Designing a minibinder for a fungal CFEM domain

How can a small protein hold on to a helical surface where greasy side chains lie among acids, amides and a lysine? It has to cover the nonpolar patch closely while giving the surrounding polar groups suitable partners. The target here is a CFEM domain-containing protein from Botryosphaeriales, and the binder has 92 residues. All structures and outcomes below come from computed models of the interface, and no affinity has been measured.

Target sequence: MKFFTAAAVAALAAFATAYTNDDMPACAKPCIAKASKQVGCGEDDIPCHCDKLQDLTSKAADCVVSGCSDEDLIKTQQVSKDVCNSQ

Starting binder: NELLEFMDEAAREIFRKLIRLAKKIIKLYKGDEEEGKAILKSLLRLLLRYAKLDPNSPEFEEIKKHVLKEIKKEDPSYAKVLEEVFEEIKSS

A model of the two together, with the target as the first chain:
């Protein structure tokens, strides 16, 4: 059991695959990138995004709502929830 | 009623969009109300920010009432879930 820091490799392999942020719809990615800069986060700084999630959402809202289909809006929220819950 | 007649196009757009999104979520998360509730809540926050609507405003109260009536026709259990989402947004 304590040796399972190596079998936490299975969890590390989950980190080595594309994070759920790469599952983000194409319509939302540029919106989030712009919003990330506006809230002072690094481009791929997931802990920062999750710490400032409400402000990030406020900055991205116009862009994602106007640019994404209903299905992609739902997917964007699913991905955001999954990413920040894995923190 | 009078507030529905005075709704501007932005408010009507939010009403229609929330109805469509809620119906899709009910279908996608049938039997998983906990996950469906979480997604509804984050979508509602997103839409409120987009529309710049105060969740405690009279305009939003009318939107809420009409949305709940429509969703109750679709799925009474999820109408209760959505009502909880509205209350949680108002208190947060």
């Amino acid at each position: 059991m304590k040796f399972f820091t190596a079998a936490a490799v299975a969890a590390l392999a989950a980190f080595a695959t594309a994070y759920t942020n790469d599952d983000m719809p194409a319509c939302a990615k540029p919106c989030i990138a712009k919003a990330s800069k506006q809230v002072g986060c690094g481009e791929d700084d997931i802990p920062c995004h999750c710490d400032k999630l409400q402000d990030l959402t406020s900055k991205a809202a116009d862009c994602v709502v106007s640019g994404c289909s209903d299905e992609d809006l739902i997917k964007t929220q699913q991905v955001s929830k999954d990413v920040c819950n894995s923190q | 009623n009078e507030l529905l007649e005075f709704m501007d196009e932005a408010a009507r757009e939010i009403f229609r969009k929330l109805i469509r999104l809620a119906k899709k979520i009910i279908k996608l998360y049938k039997g998983d109300e906990e996950e469906g509730k979480a997604i509804l809540k984050s979508l509602l926050r997103l839409l409120l920010r987009y529309a710049k609507l105060d969740p405690n405003s009279p305009e939003f109260e009318e939107i809420k009432k009409h949305v709940l009536k429509e969703i109750k026709k679709e799925d009474p259990s999820y109408a209760k879930v959505l009502e909880e989402v509205f209350e949680e947004i108002k208190s947060s």

The binder faces the target mainly with its second and third helices. Each candidate is made from the working design, the best so far, and is compared with it. Substituted residues always belong to the binder.

Problem. Tyr29, in the second helix, hydrogen-bonds to the target's Gln78. What happens when Tyr29→Phe removes its hydroxyl?

Solution. The substitution is predicted to be neutral and is not kept. Phe29 rests against Gln78 without the hydrogen bond, which suggests that the hydroxyl is dispensable while the ring remains.

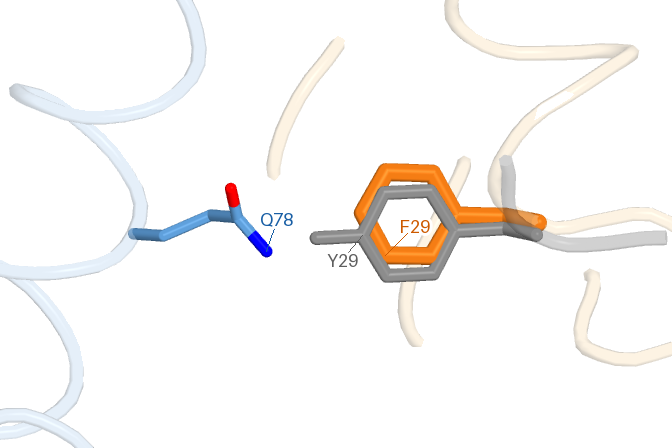
Tyr29→Phe beside Gln78, with the old side chain in gray, the new one in orange and target residues in blue. Only one of the repeated predictions is pictured each time, with dashes for its possible hydrogen bonds; the text counts only contacts that most of the models share.

Problem. Lys17, in the second helix, lies against the target's Val65 and forms a salt bridge with its Asp70. What does Lys17→Glu do?

Solution. It is predicted to impair binding severely and is discarded. The binder no longer has a reliable modelled placement. Reversing the charge probably turns attraction to Asp70 into repulsion.

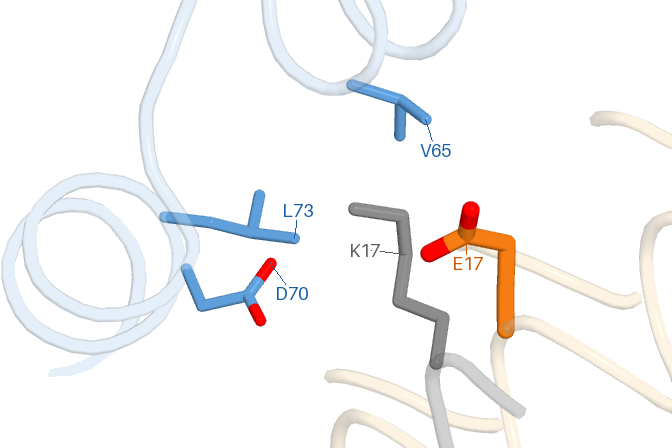
Lys17→Glu with the target's Val65, Asp70 and Leu73.

Problem. Lys17→Phe offers an uncharged ring in place of the lysine that touches the target's Val65 and Asp70. How does it fare?

Solution. This candidate is predicted to be strongly deleterious, and Lys17 stays. Again no trustworthy arrangement emerges. Since both an acid and a nonpolar ring fare badly, the position seems to need positive charge.

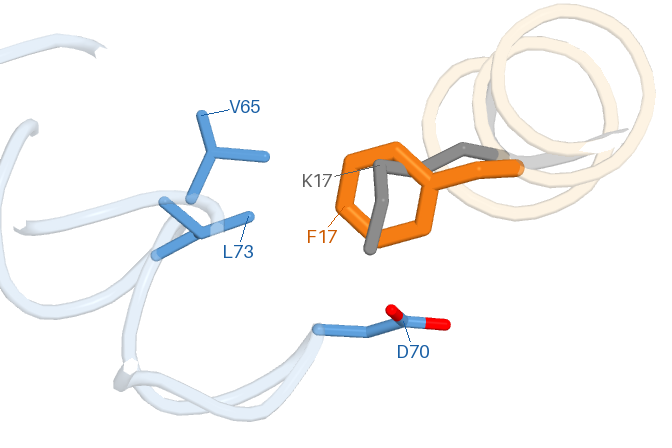
Lys17→Phe with the target's Val65, Asp70 and Leu73.

Problem. Glu2, in the first helix, has no lasting target contact, while Lys17 still meets the target's Val65 and Asp70. What follows from Glu2→Pro together with Lys17→Arg?

Solution. The pair is predicted to improve binding and becomes the working design. Arg17 keeps the salt bridge and adds hydrogen bonds to the backbone of the target's Val65 and Cys68, while Pro2 makes no steady contact. Arginine's branched tip can serve several acceptors at once, a plausible explanation, although neither substitution is tested alone.

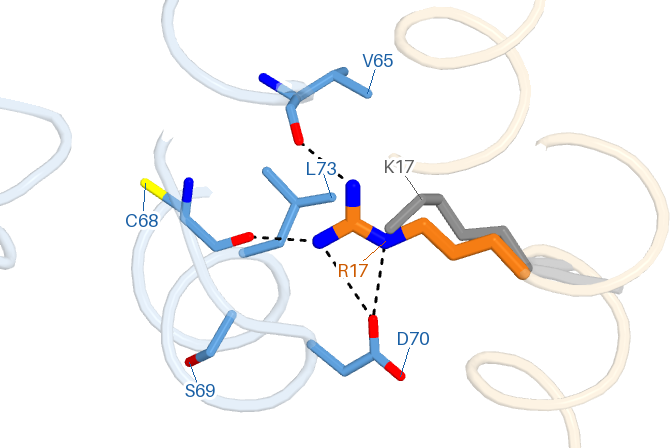
Lys17→Arg with the target's Val65, Cys68, Ser69, Asp70 and Leu73.

Problem. Leu43, in the third helix, nestles against the target's Leu73, Ile74 and Gln77. What is the effect of Leu43→Lys?

Solution. A large loss of binding is predicted, so the leucine is retained. The model cannot place this candidate with confidence. Lysine would probably bury a charge in the nonpolar middle of the interface, at a high cost in lost hydration.

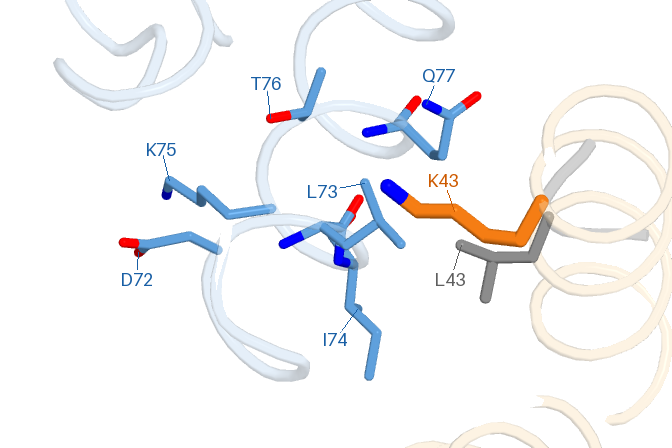
Leu43→Lys laid onto the earlier design's pose, with the target's residues Asp72 through Gln77.

Problem. Ile25, in the second helix, touches the target's Ile74. How does Ile25→Phe affect the fit?

Solution. It is predicted to be deleterious and is dropped. Phe25 still touches Ile74, but the binder's Leu46 loses contact with the target's Leu73, and its Lys52 loses a salt bridge to the target's Asp62. The larger ring may shift how the helices sit.

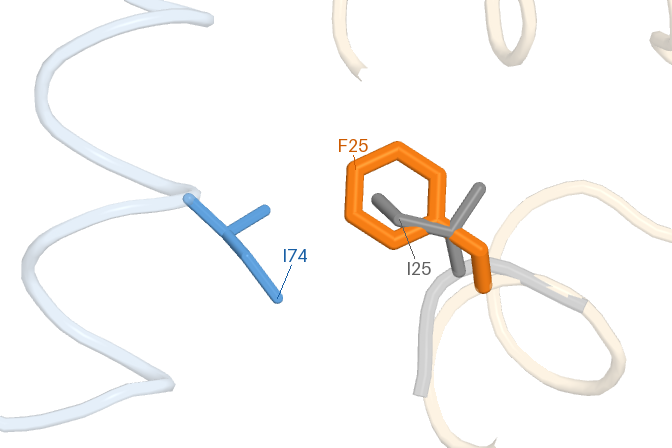
Ile25→Phe beside the target's Ile74.

Problem. Ile39, in the third helix, leans on the target's Gln78. What comes of giving that amide a polar neighbor with Ile39→Asn?

Solution. The substitution is predicted to impair binding and is set aside. Asn39 only grazes the target's Gln78 and Lys81, and the binder's Leu28 parts from the target's Ile74. Nonpolar bulk appears more useful here than a short polar group.

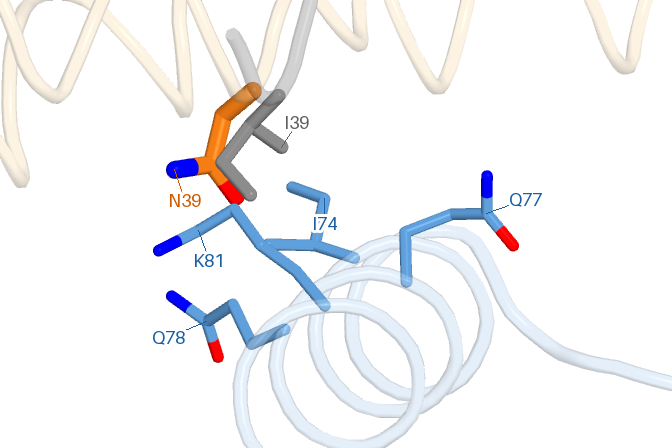
Ile39→Asn with the target's Ile74, Gln77, Gln78 and Lys81.

Problem. Ile39→Pro replaces the same neighbor of the target's Gln78 with a compact nonpolar ring. What is the result?

Solution. Proline is predicted to be deleterious too, and Ile39 remains. Pro39 just brushes the target's Gln77. The binder's Leu28 and Leu43 lose the target's Ile74, and its Ala38 loses the target's Lys81. Like asparagine, proline probably fills the space poorly, and it may also distort the helix.

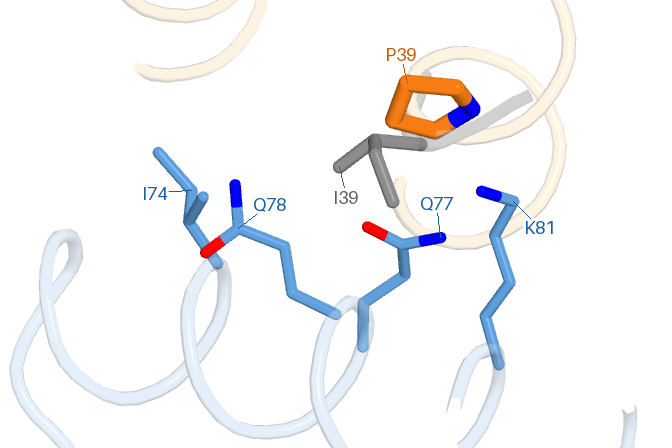
Ile39→Pro with the target's Ile74, Gln77, Gln78 and Lys81.

Problem. Leu21, in the second helix, sits against the target's Asp70 and Ile74. What does the more flexible side chain of Leu21→Met do?

Solution. Little change in binding is predicted, and the working design stands. Met21 keeps those contacts and reaches the target's Leu73, while the binder's Leu28 and Leu43 lose touch with Ile74. The gain and losses may cancel.

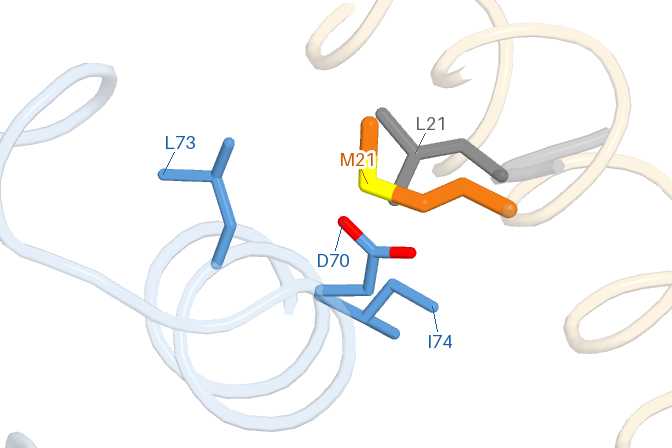
Leu21→Met with the target's Asp70, Leu73 and Ile74.

Problem. In the working design, Arg49 in the third helix rests on the target's Ser58. What happens with Arg49→Ala?

Solution. This substitution is predicted to be beneficial and is carried forward. Ala49 still touches Ser58, and new packing appears between the binder's Glu35 and the target's Lys81, Leu46 and the target's Thr57, and Tyr50 and the target's Ala61. Removing a long, charged side chain that has no salt-bridge partner on the target may let the helix settle more closely.

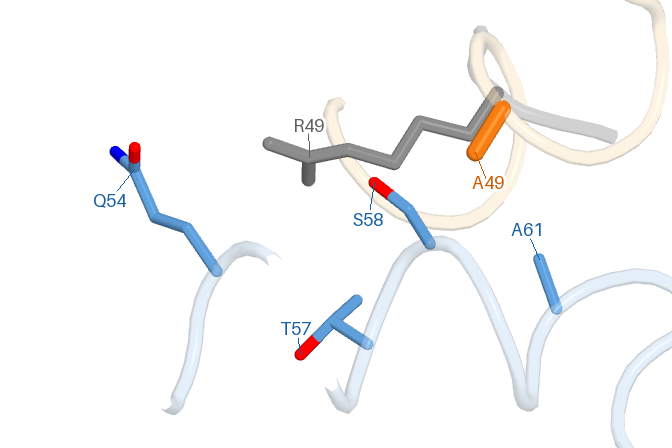
Arg49→Ala with the target's Gln54, Thr57, Ser58 and Ala61.

Problem. Asp8 lies in a loop and makes no lasting contact with the target. What does Asp8→Pro change?

Solution. The candidate is predicted to be neutral and is not adopted. Pro8 also stays off the interface, and the loop apparently accommodates its restricted backbone.

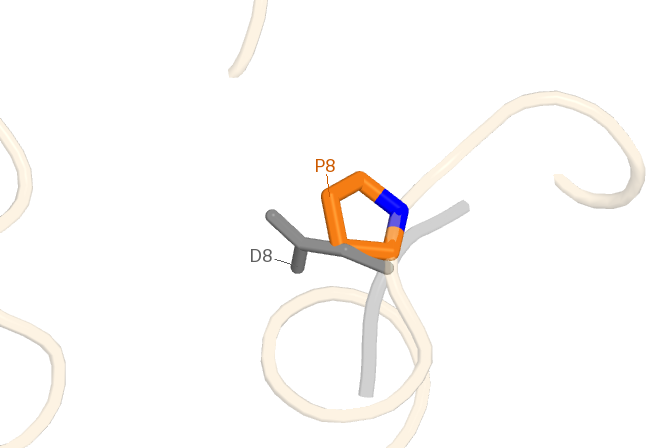
Asp8→Pro, with no target residue near enough to draw.

Problem. The binder's Tyr78, in its fifth helix, has no steady target contact. How does Tyr78→Trp compare?

Solution. Predicted binding stays about the same, and so the tyrosine is kept. Trp78 does not engage the target either, which likely explains the indifference.

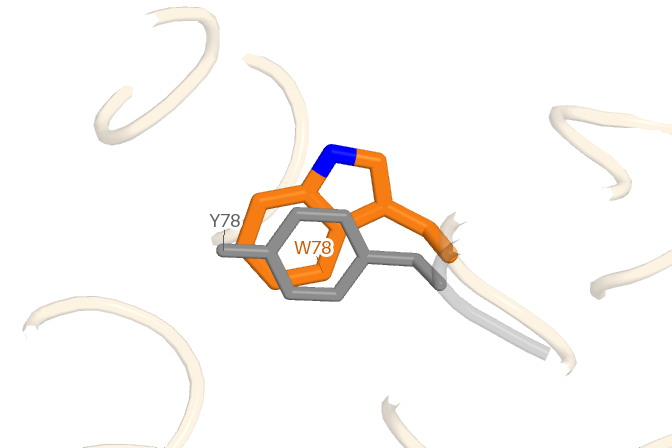
The binder's Tyr78→Trp, with no target residue close enough to show.

Problem. Leu43→Phe puts an aromatic ring where leucine meets the target's Leu73, Ile74 and Gln77. What is the outcome?

Solution. It is predicted to impair binding greatly and is rejected. Phe43 touches the same residues, but the binder's Ile39 loses Gln77, and the hydrogen bond from its Ser42 to Gln77 gives way to one involving backbone. The binder's Lys24 gains a salt bridge to the target's Asp70. These shifts hardly explain so large a drop. Taken with the lysine result, it suggests that the position demands both nonpolar character and a suitable shape.

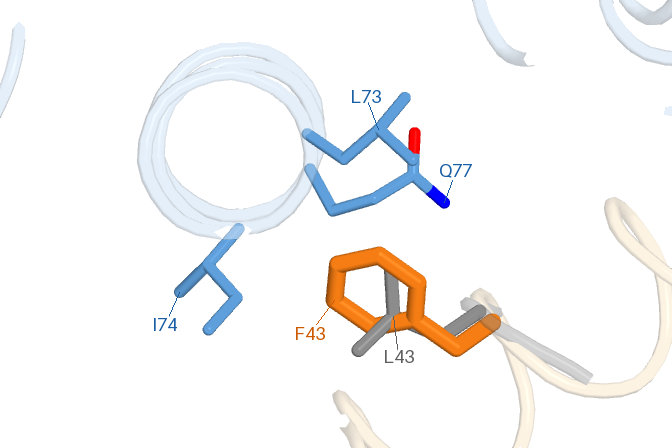
Leu43→Phe with the target's Leu73, Ile74 and Gln77.

Problem. Ile39 now touches the target's Gln77 and Gln78, and Ala49 touches its Ser58. What do Ile39→Leu and Ala49→Gln do together?

Solution. The combination is predicted to be neutral, and neither substitution is kept. Leu39 preserves isoleucine's contacts, and Gln49 reaches the target's Ala61 as well as Ser58, though some packing elsewhere is lost. Leucine plausibly supplies the bulk needed at 39, and glutamine avoids arginine's charge at 49, but opposing effects could be hidden in the pair.

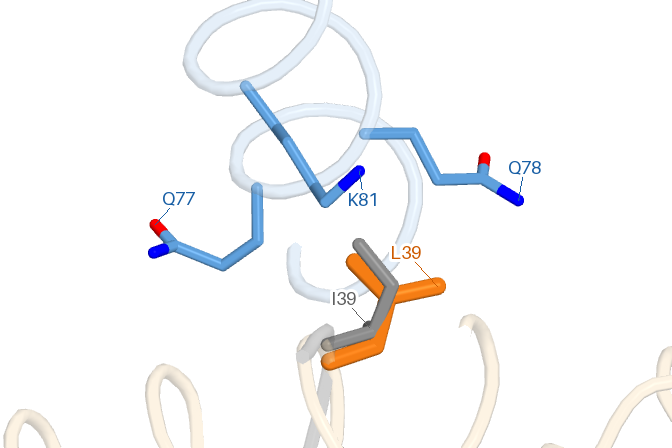
Ile39→Leu with the target's Gln77, Gln78 and Lys81.

Problem. Phe6, in the first helix, has no regular target contact, and Arg45, in the third, only skims the target's Gln54. What follows from Phe6→Ala with Arg45→Leu?

Solution. Together they are predicted to leave binding essentially unchanged, and the working design stays. Neither new residue contacts the target steadily, so little seems to be at stake for the interface.

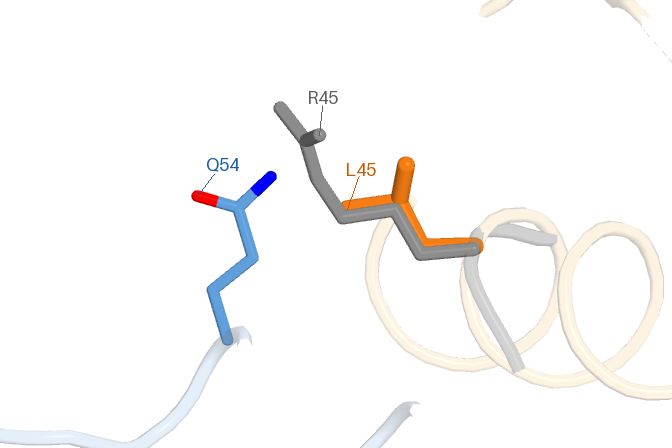
Arg45→Leu near the target's Gln54.

Problem. Ala38, in the third helix, lies against the target's Lys81. What does the added hydroxyl of Ala38→Ser do?

Solution. It is predicted to be neutral and is not taken up. Ser38 makes the same contact, suggesting that either small side chain suits this spot.

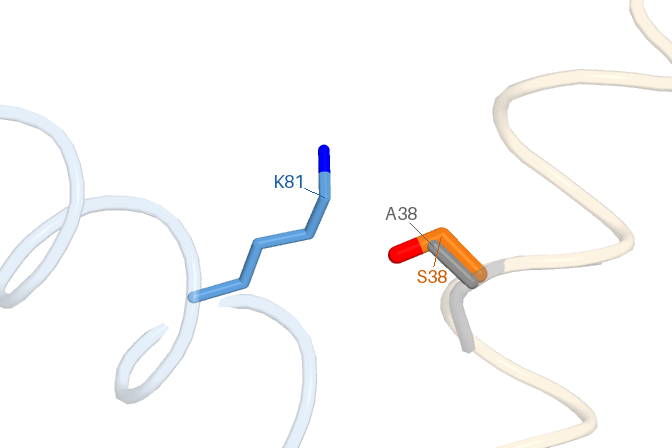
Ala38→Ser beside the target's Lys81.

The best design overall carries Glu2→Pro, Lys17→Arg and Arg49→Ala. It is predicted to bind better than the starting design, and its interface is modelled with confidence.

Final binder: NPLLEFMDEAAREIFRRLIRLAKKIIKLYKGDEEEGKAILKSLLRLLLAYAKLDPNSPEFEEIKKHVLKEIKKEDPSYAKVLEEVFEEIKSS

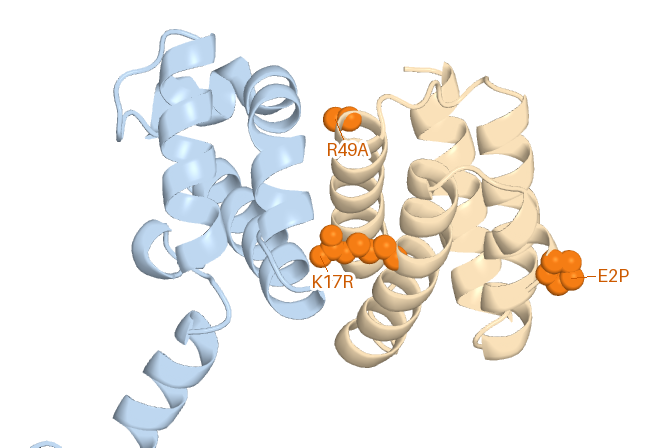
The final complex, with the target in pale blue, the binder in pale orange and side chains that differ from the start as orange spheres.

What, then, does this target want? The predictions favor a closely fitted aliphatic center. Leu43 meets the target's Leu73, Ile74 and Gln77, and the binder's Leu21, Ile25 and Leu28 gather around Ile74. Position 39 favors isoleucine, or perhaps leucine, against the target's Gln77 and Gln78. The binder's Leu46, Leu47 and Tyr50 cover the target's Val65, although these positions are not varied here.

At the edge, the predictions favor positive charge at binder position 17, facing the target's Asp70, and arginine there can also reach the target's backbone. The binder's Arg20, Lys24, Glu35 and Lys52 supply further modelled salt bridges, also untested. Alanine is favored over arginine at 49, while methionine at 21, phenylalanine at 29 and serine at 38 are tolerated without gain. The predictions argue against glutamate or phenylalanine at 17, lysine or phenylalanine at 43, phenylalanine at 25, and asparagine or proline at 39.